# Side-chain changes in a minibinder against a Ralstonia MarR-type protein

The starting design was a helical minibinder of 94 residues, modelled against an HTH MarR-type domain-containing protein from Ralstonia.

Target sequence: MCICTDKLQRMSQLPETPKCTALAVRQAARYVTQLYDRHLGEVGLTSSQFSVLVAIATAAAEPTMASVAEALVMDRTTLVRALQPMQRDGLLVQKAASRGRATALHLTPRGLALLKAAETHWRAAQQEIDDKFGAERASALREALFALTTT

Starting design: DFSFLEYMAAHRALREAQRYLEQFLREDPDGPDARPARKVLERVRAERRGGGNISPETHRYYARFIRYAQRGDRRQAARALREMEAFFDRLERQ

Co-folded model of the target and the binder:
Amino acid sequence: MCICTDKLQRMSQLPETPKCTALAVRQAARYVTQLYDRHLGEVGLTSSQFSVLVAIATAAAEPTMASVAEALVMDRTTLVRALQPMQRDGLLVQKAASRGRATALHLTPRGLALLKAAETHWRAAQQEIDDKFGAERASALREALFALTTT
Amino acid sequence: DFSFLEYMAAHRALREAQRYLEQFLREDPDGPDARPARKVLERVRAERRGGGNISPETHRYYARFIRYAQRGDRRQAARALREMEAFFDRLERQ
Repeated sequence: MCICTDKLQRMSQLPETPKCTALAVRQAARYVTQLYDRHLGEVGLTSSQFSVLVAIATAAAEPTMASVAEALVMDRTTLVRALQPMQRDGLLVQKAASRGRATALHLTPRGLALLKAAETHWRAAQQEIDDKFGAERASALREALFALTTT
Repeated sequence: DFSFLEYMAAHRALREAQRYLEQFLREDPDGPDARPARKVLERVRAERRGGGNISPETHRYYARFIRYAQRGDRRQAARALREMEAFFDRLERQ
């Protein structure tokens, strides 16, 4: 008698890596984060810190805590913790927003300068992805991932 | 000097404009602003397919619409939308 049932066999078989969206995204995120951290580390930034600086710098409206958290697909508590070392290091400040009662986020001159210095290293990371994956395929991947997280 | 921040801001503006235009249409698909919204949305999608190289003036129109849409000011967002449509109609006649 086979001791494996259909139900037990399905539960004991993990989803194939190509078919499991969560696993594929997690593996890609770890790979890409490590790649970008290596390049951005040349100017003392992590990929996470770089993303925060970019989200503040590129906002169409005055960036608030809420709007930056939304742009990064990040809960408010996680963003607050990420901001603490960046504020301590003088890269950004929290101020009363020019409209309403929200807290706005502003890059300091040091934060903006560091973000601009990161450009060459960010382009090197982009190029390493393009060399590995192909420029057109990398572009399609970014579009698909942005579509996934857009509400 | 052209910077990657200007490039990243333009790409983000196109994504956000598309999102807010789609939301605008879902909320009022048959209202007086629906036709302008569809027309602008088609342009946004075409500019994204073309790599997102937009003029600074075009970027300013998108940014203004996004600012009003983000804070939930639907009346001013609709006004900004109609201003964008008029601007794009002028460009197409050239």

The binder's Phe4, Leu5 and Met8 covered a largely hydrophobic target patch that included Phe50, Val54, Leu115 and Trp122. Its first helix ran past target Thr58 and Glu70, while its third met target Ala60, Ala61 and Arg99. All structures and effects on binding were computed by prediction, and none was measured. Each trial altered the best design so far, called the template.

## Trial 1: A63L

Ala63, in the binder's third helix, only grazed target Ala60. One would expect the A63L variant to bind about as tightly as the template. Leucine packed against Ala60, but the added contact apparently counted for little, and alanine stayed.

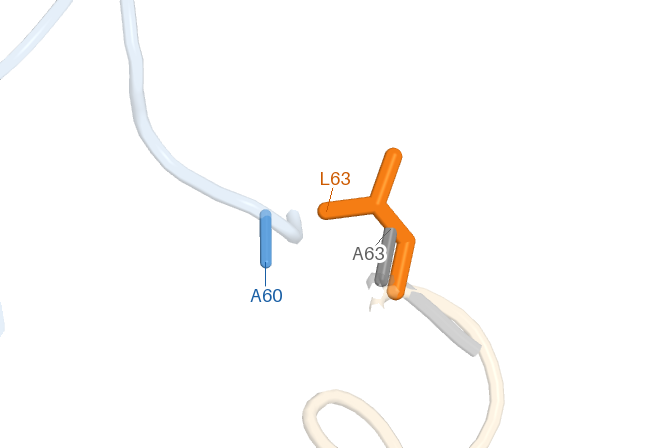
A63L beside target Ala60, with the old side chain gray, the new one orange and target residues blue. Here and below, any dashes link polar atoms that lie close in one sampled model; some don't hold up in repeat predictions, and the text doesn't count them.

## Trial 2: R12K

Arg12, in the binder's first helix, hydrogen-bonded to target Thr58 and the Ala55 backbone, and lay against Thr58 and Ala59. After R12K, the binder was predicted to bind more loosely. Lysine retained only the Thr58 contacts, suggesting that positive charge alone could not replace arginine's branched hydrogen-bonding group in this pose.

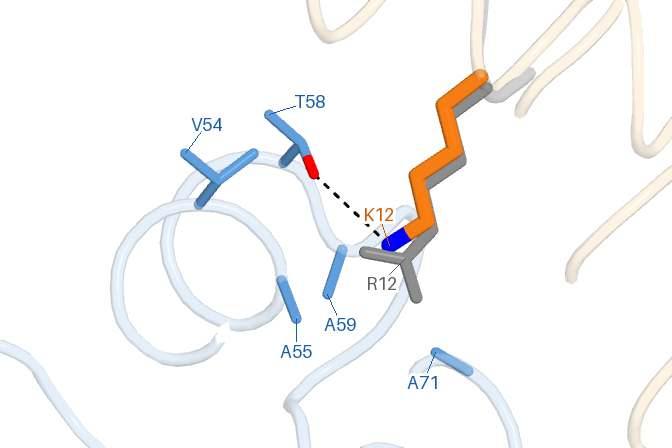
R12K with target Val54, Ala55, Thr58, Ala59 and Ala71.

## Trial 3: Q23R

The binder's Gln23, further along the first helix, had no lasting contact with the target. The binder bearing Q23R was modelled as engaging the target about as tightly as the template. Arginine found no partner either, and the change was set aside.

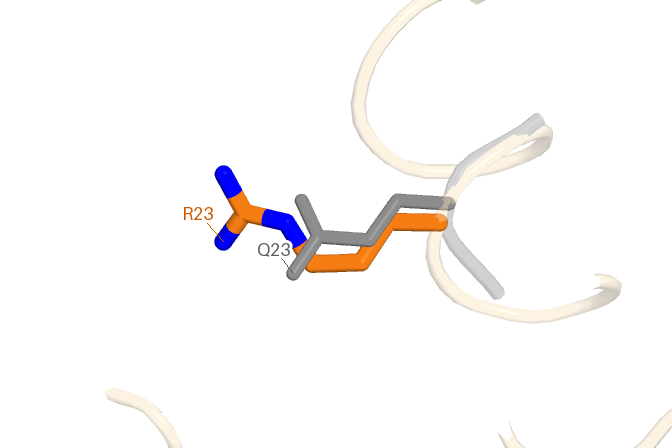
Q23R, with no target residue near enough to draw.

## Trial 4: R12I

Isoleucine next replaced the binder's Arg12, which bridged target Ala55 and Thr58. In the prediction, R12I fell far short of the template. Isoleucine touched target Val54 and Ala55, and the binder's Tyr7, His11 and Arg19 gained packing elsewhere. These contacts probably could not offset the lost hydrogen bonds, so arginine remained.

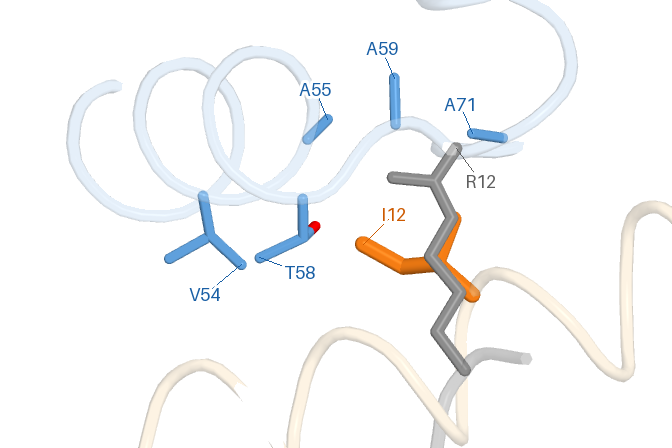
R12I with target Val54, Ala55, Thr58, Ala59 and Ala71.

## Trial 5: M8D

Met8, in the binder's first helix, rested on target Phe50, Val54 and Trp122. With M8D, predicted affinity increased, and the variant became the template.

Aspartate touched only Val54, and the pose shifted. The binder's Phe2 reached target Leu115, and its Leu5 gained Val54 and Thr58. Meanwhile, binder Arg12 left Thr58, and binder Arg67 lost its hydrogen bond to the target's Ala60 backbone. Aspartate is an unlikely partner for a hydrophobic patch, so the benefit probably came from its shortness, which let the binder settle differently.

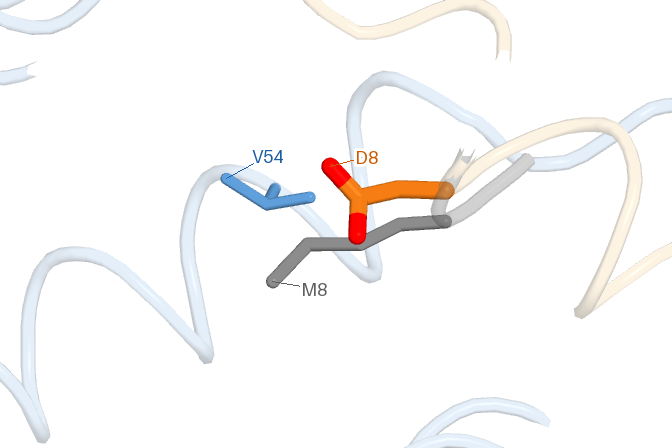
M8D beside target Val54, with the old binder laid onto the new pose.

## Trial 6: Q23R

The binder's Gln23 still lacked a steady partner when arginine was tried on the new template. This Q23R variant was probably the weaker binder of the two, and was dropped. Arg23 again made no lasting contact. Binder Arg48 gained a hydrogen bond to target Thr150, while binder Arg12 lost one to target Ser67, so any effect seemed indirect.

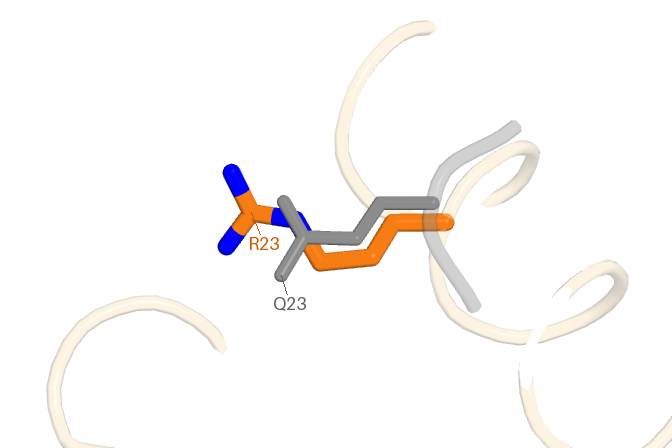
Q23R on the Asp8 template, with no target residue near enough to draw.

## Trial 7: R12S

The binder's Arg12 now hydrogen-bonded to target Ser67 and the Ala55 backbone, and lay against Ala59 and Ala71. One would expect the R12S variant to bind more tightly than the template, and it was carried forward.

Serine hydrogen-bonded to the target's Ala60 backbone. Binder Asp8 gained target Thr58, and binder Arg15 settled on target Glu70 and Ala71. Binder Arg19 lost its salt bridge to Glu70, and hydrogen bonds to the target's C-terminus also disappeared. In the shifted pose, a small polar residue plausibly let the helix nestle against the loop while still supplying a backbone hydrogen bond, which neither lysine nor isoleucine had made earlier.

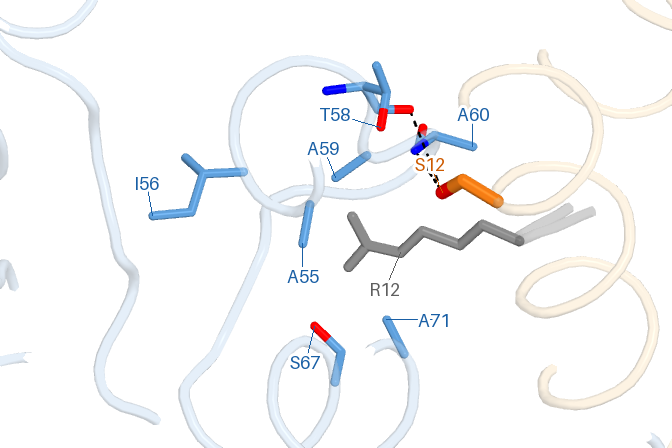
R12S with target Ala55, Ile56, Thr58, Ala59, Ala60, Ser67 and Ala71.

## Trial 8: R71W

Arg71, in the binder's third helix, formed a backbone hydrogen bond with target Arg99. After R71W, predicted binding was essentially as before. Tryptophan packed against target Ser98 and Arg99, apparently an even trade, and the template kept arginine.

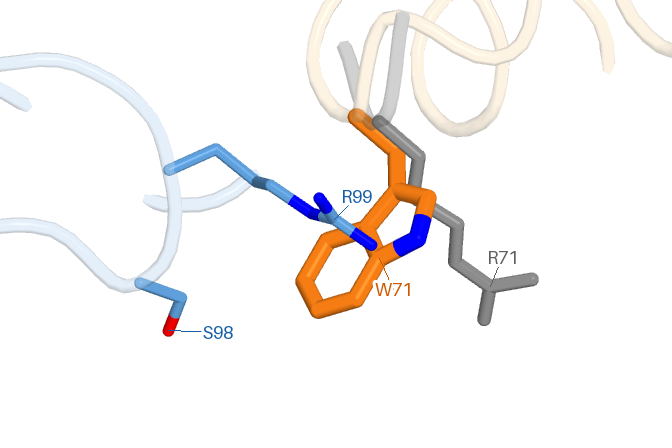
R71W with target Ser98 and Arg99.

## Trial 9: A9V

Ala9, in the binder's first helix, sat against target Thr58. The binder bearing A9V was predicted to hold the target about as tightly as the template. Valine's extra bulk reached no new partner beyond Thr58, and it was not adopted.

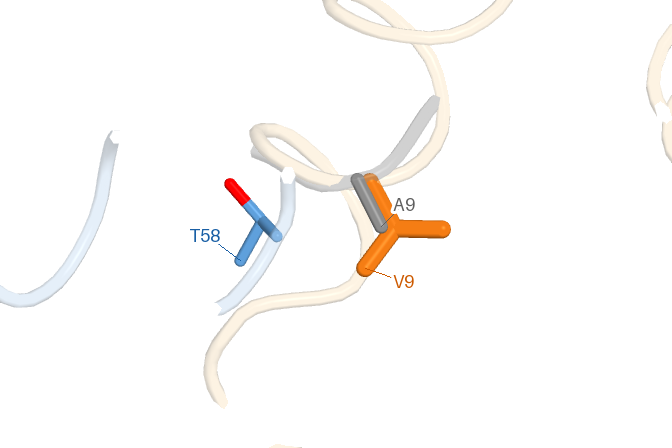
A9V beside target Thr58.

## Trial 10: E16P

Glu16, in the binder's first helix, lay against target Ala60 and Ala61. E16P underperformed the template by a wide predicted margin and was discarded. The variant could not be placed reliably on the target. Proline lacks the amide hydrogen needed within a helix and may have distorted this central part of the binding face.

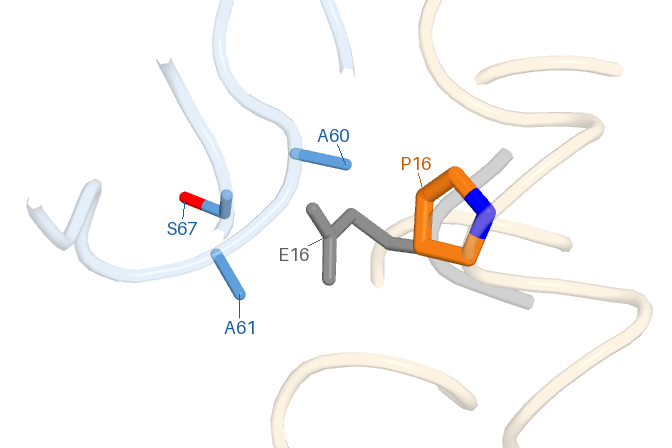
E16P with target Ala60, Ala61 and Ser67.

## Trial 11: D8E

The binder's Asp8 touched target Val54 and Thr58. With D8E, computed affinity decreased sharply, and aspartate was retained. Glutamate kept both contacts, and binder Arg19 regained its salt bridge to target Glu70, but binder Phe2 lost target Leu112, Leu115 and Lys116. Since the charge was unchanged, the extra methylene probably disturbed the fit that seated Phe2.

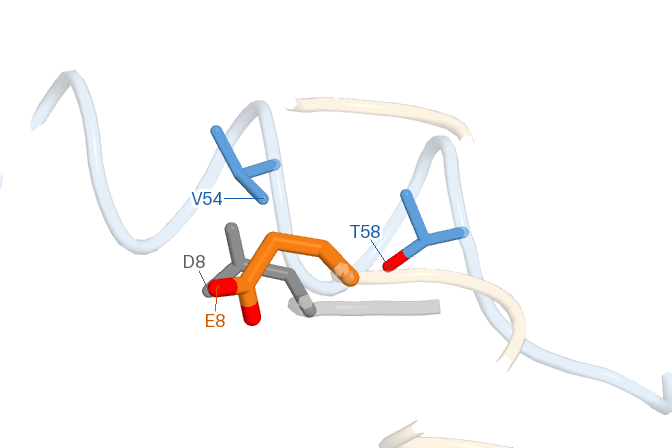
D8E with target Val54 and Thr58.

## Trial 12: A9S

Serine was tried at the binder's Ala9, which still rested on target Thr58. Against the template, the A9S variant was predicted to be the stronger binder, and took its place. Serine scarcely brushed Thr58, so the contacts did not explain the gain.

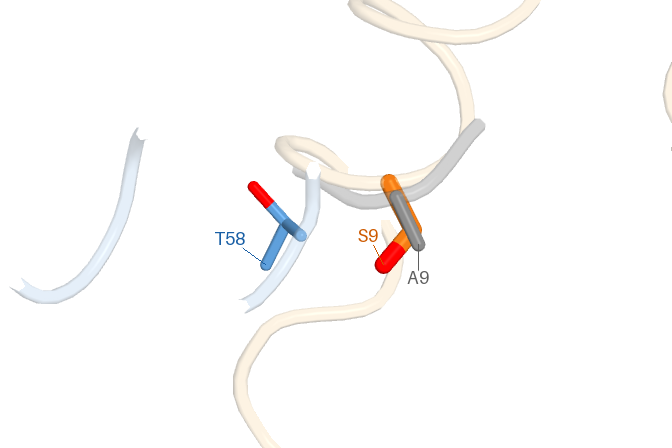
A9S beside target Thr58.

## Trial 13: R71W

On the Ser9 template, the binder's Arg71 still had its backbone hydrogen bond with target Arg99. One would expect this R71W variant to bind far more weakly, and it was rejected. No dependable pose emerged to show why. The change had been neutral alongside Ala9, suggesting that its tolerance depended on the rest of the binder.

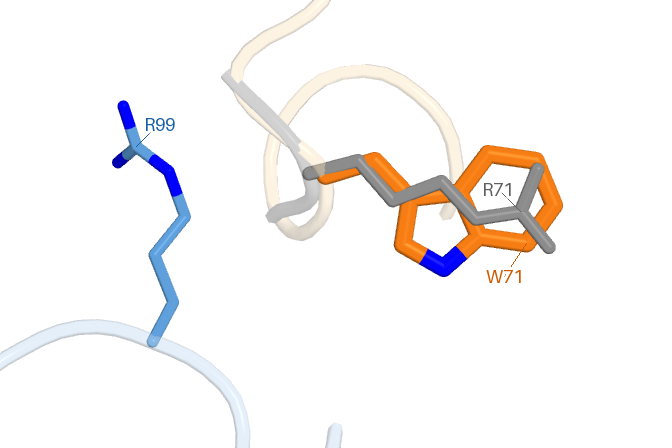
R71W near target Arg99, with the variant laid onto the earlier design's pose.

## Trial 14: S12R

The binder's Ser12 touched target Ala59 and hydrogen-bonded to the Ala60 backbone. After S12R restored the original residue, the binder was predicted to bind much more loosely, so serine stayed. The variant's placement was uncertain. Arginine had suited the starting pose, but was perhaps too large for the arrangement reached since.

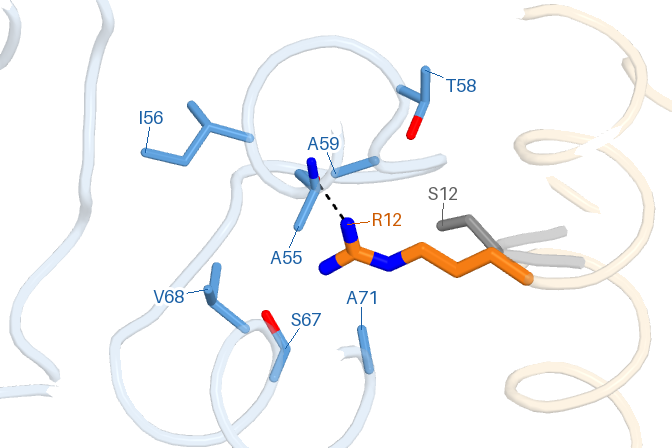
S12R with target Ala55, Ile56, Thr58, Ala59, Ser67, Val68 and Ala71.

## Trial 15: D8M

The binder's Asp8, lying against target Val54 and Thr58, was returned to methionine. The binder bearing D8M was modelled as engaging the target far less tightly than the template, which stood.

Methionine touched Val54 and reached target Trp122 again, and the pose shifted. Binder Phe2 lost target Leu112 and Leu115, and binder Ser12 lost its packing on target Ala59. As with glutamate, a longer side chain here seemed to unseat Phe2.

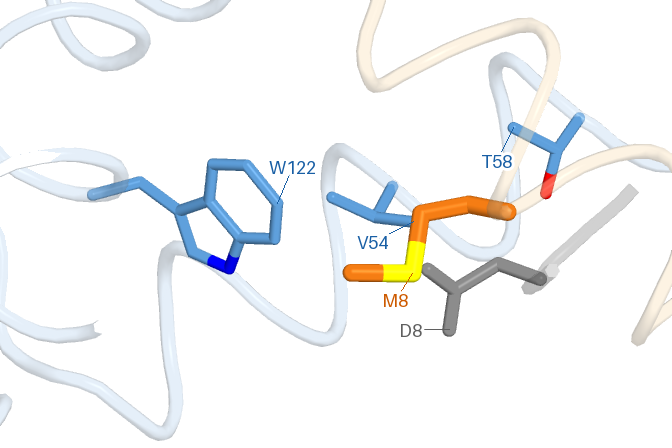
D8M with target Val54, Thr58 and Trp122.

## Trial 16: R15Q

Arg15, in the binder's first helix, lay across target Glu70 and Ala71. R15Q ranked below the template in predicted binding and was not kept. Glutamine preserved both contacts and added a hydrogen bond to the target's Ser67 backbone. Losing a positive charge near Glu70 may have outweighed this, although Arg15 had shown no salt bridge.

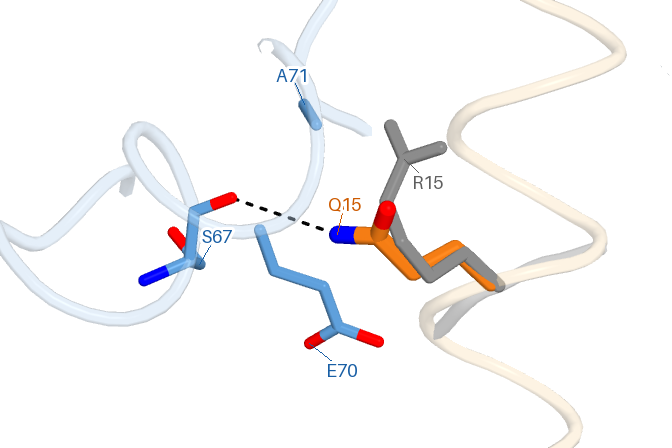
R15Q with target Ser67, Glu70 and Ala71.

## Trial 17: H11F

His11, in the binder's first helix, packed against target Phe146. With H11F, predicted affinity decreased, and histidine was retained. Phenylalanine met the same partner, leaving the loss unexplained by the contacts.

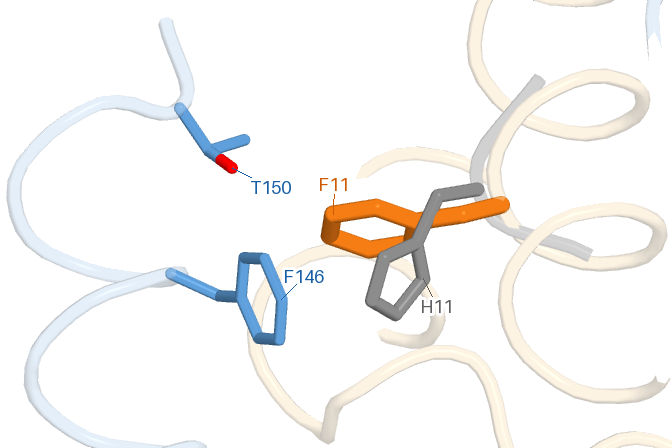
H11F with target Phe146 and Thr150.

## The final design and what the target favors

The best design, from trial 12, carried M8D+A9S+R12S. It had a confidently modelled interface and was predicted to bind far better than the starting design.

Final design: DFSFLEYDSAHSALREAQRYLEQFLREDPDGPDARPARKVLERVRAERRGGGNISPETHRYYARFIRYAQRGDRRQAARALREMEAFFDRLERQ

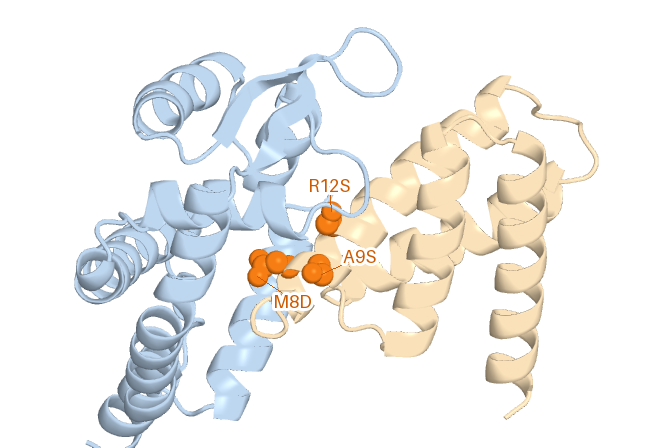
The final complex, with the target pale blue, the binder pale orange and side chains differing from the start as orange spheres.

The predictions favored a binder whose N-terminal loop supplied large hydrophobic side chains, although these were never varied directly. Binder Phe2 covered target Ala57, Leu112, Leu115 and Lys116; Phe4 met target Phe50, Glu119 and Trp122; and Leu5 met target Val54, Thr58 and Leu115.

Along the binder's first helix, the predictions favored short polar residues facing the target's Val54 to Ala60 stretch: aspartate at 8 and serine at 9 and 12, with Ser12 hydrogen-bonding to the Ala60 backbone. They also preferred binder His11 beside target Phe146 and binder Arg15 beside target Glu70. The binder's Glu16, Ile66 and Gln70 flanked the target's Ala60 to Glu62 loop, and its Arg71 met target Arg99.

In this final arrangement, the predictions disfavored longer side chains at binder positions 8 and 12, phenylalanine at 11, glutamine at 15, proline at 16 and tryptophan at 71. Overall, they appeared to reward a fit that kept Phe2 seated and the first helix close to the target, more than added bulk at any one position.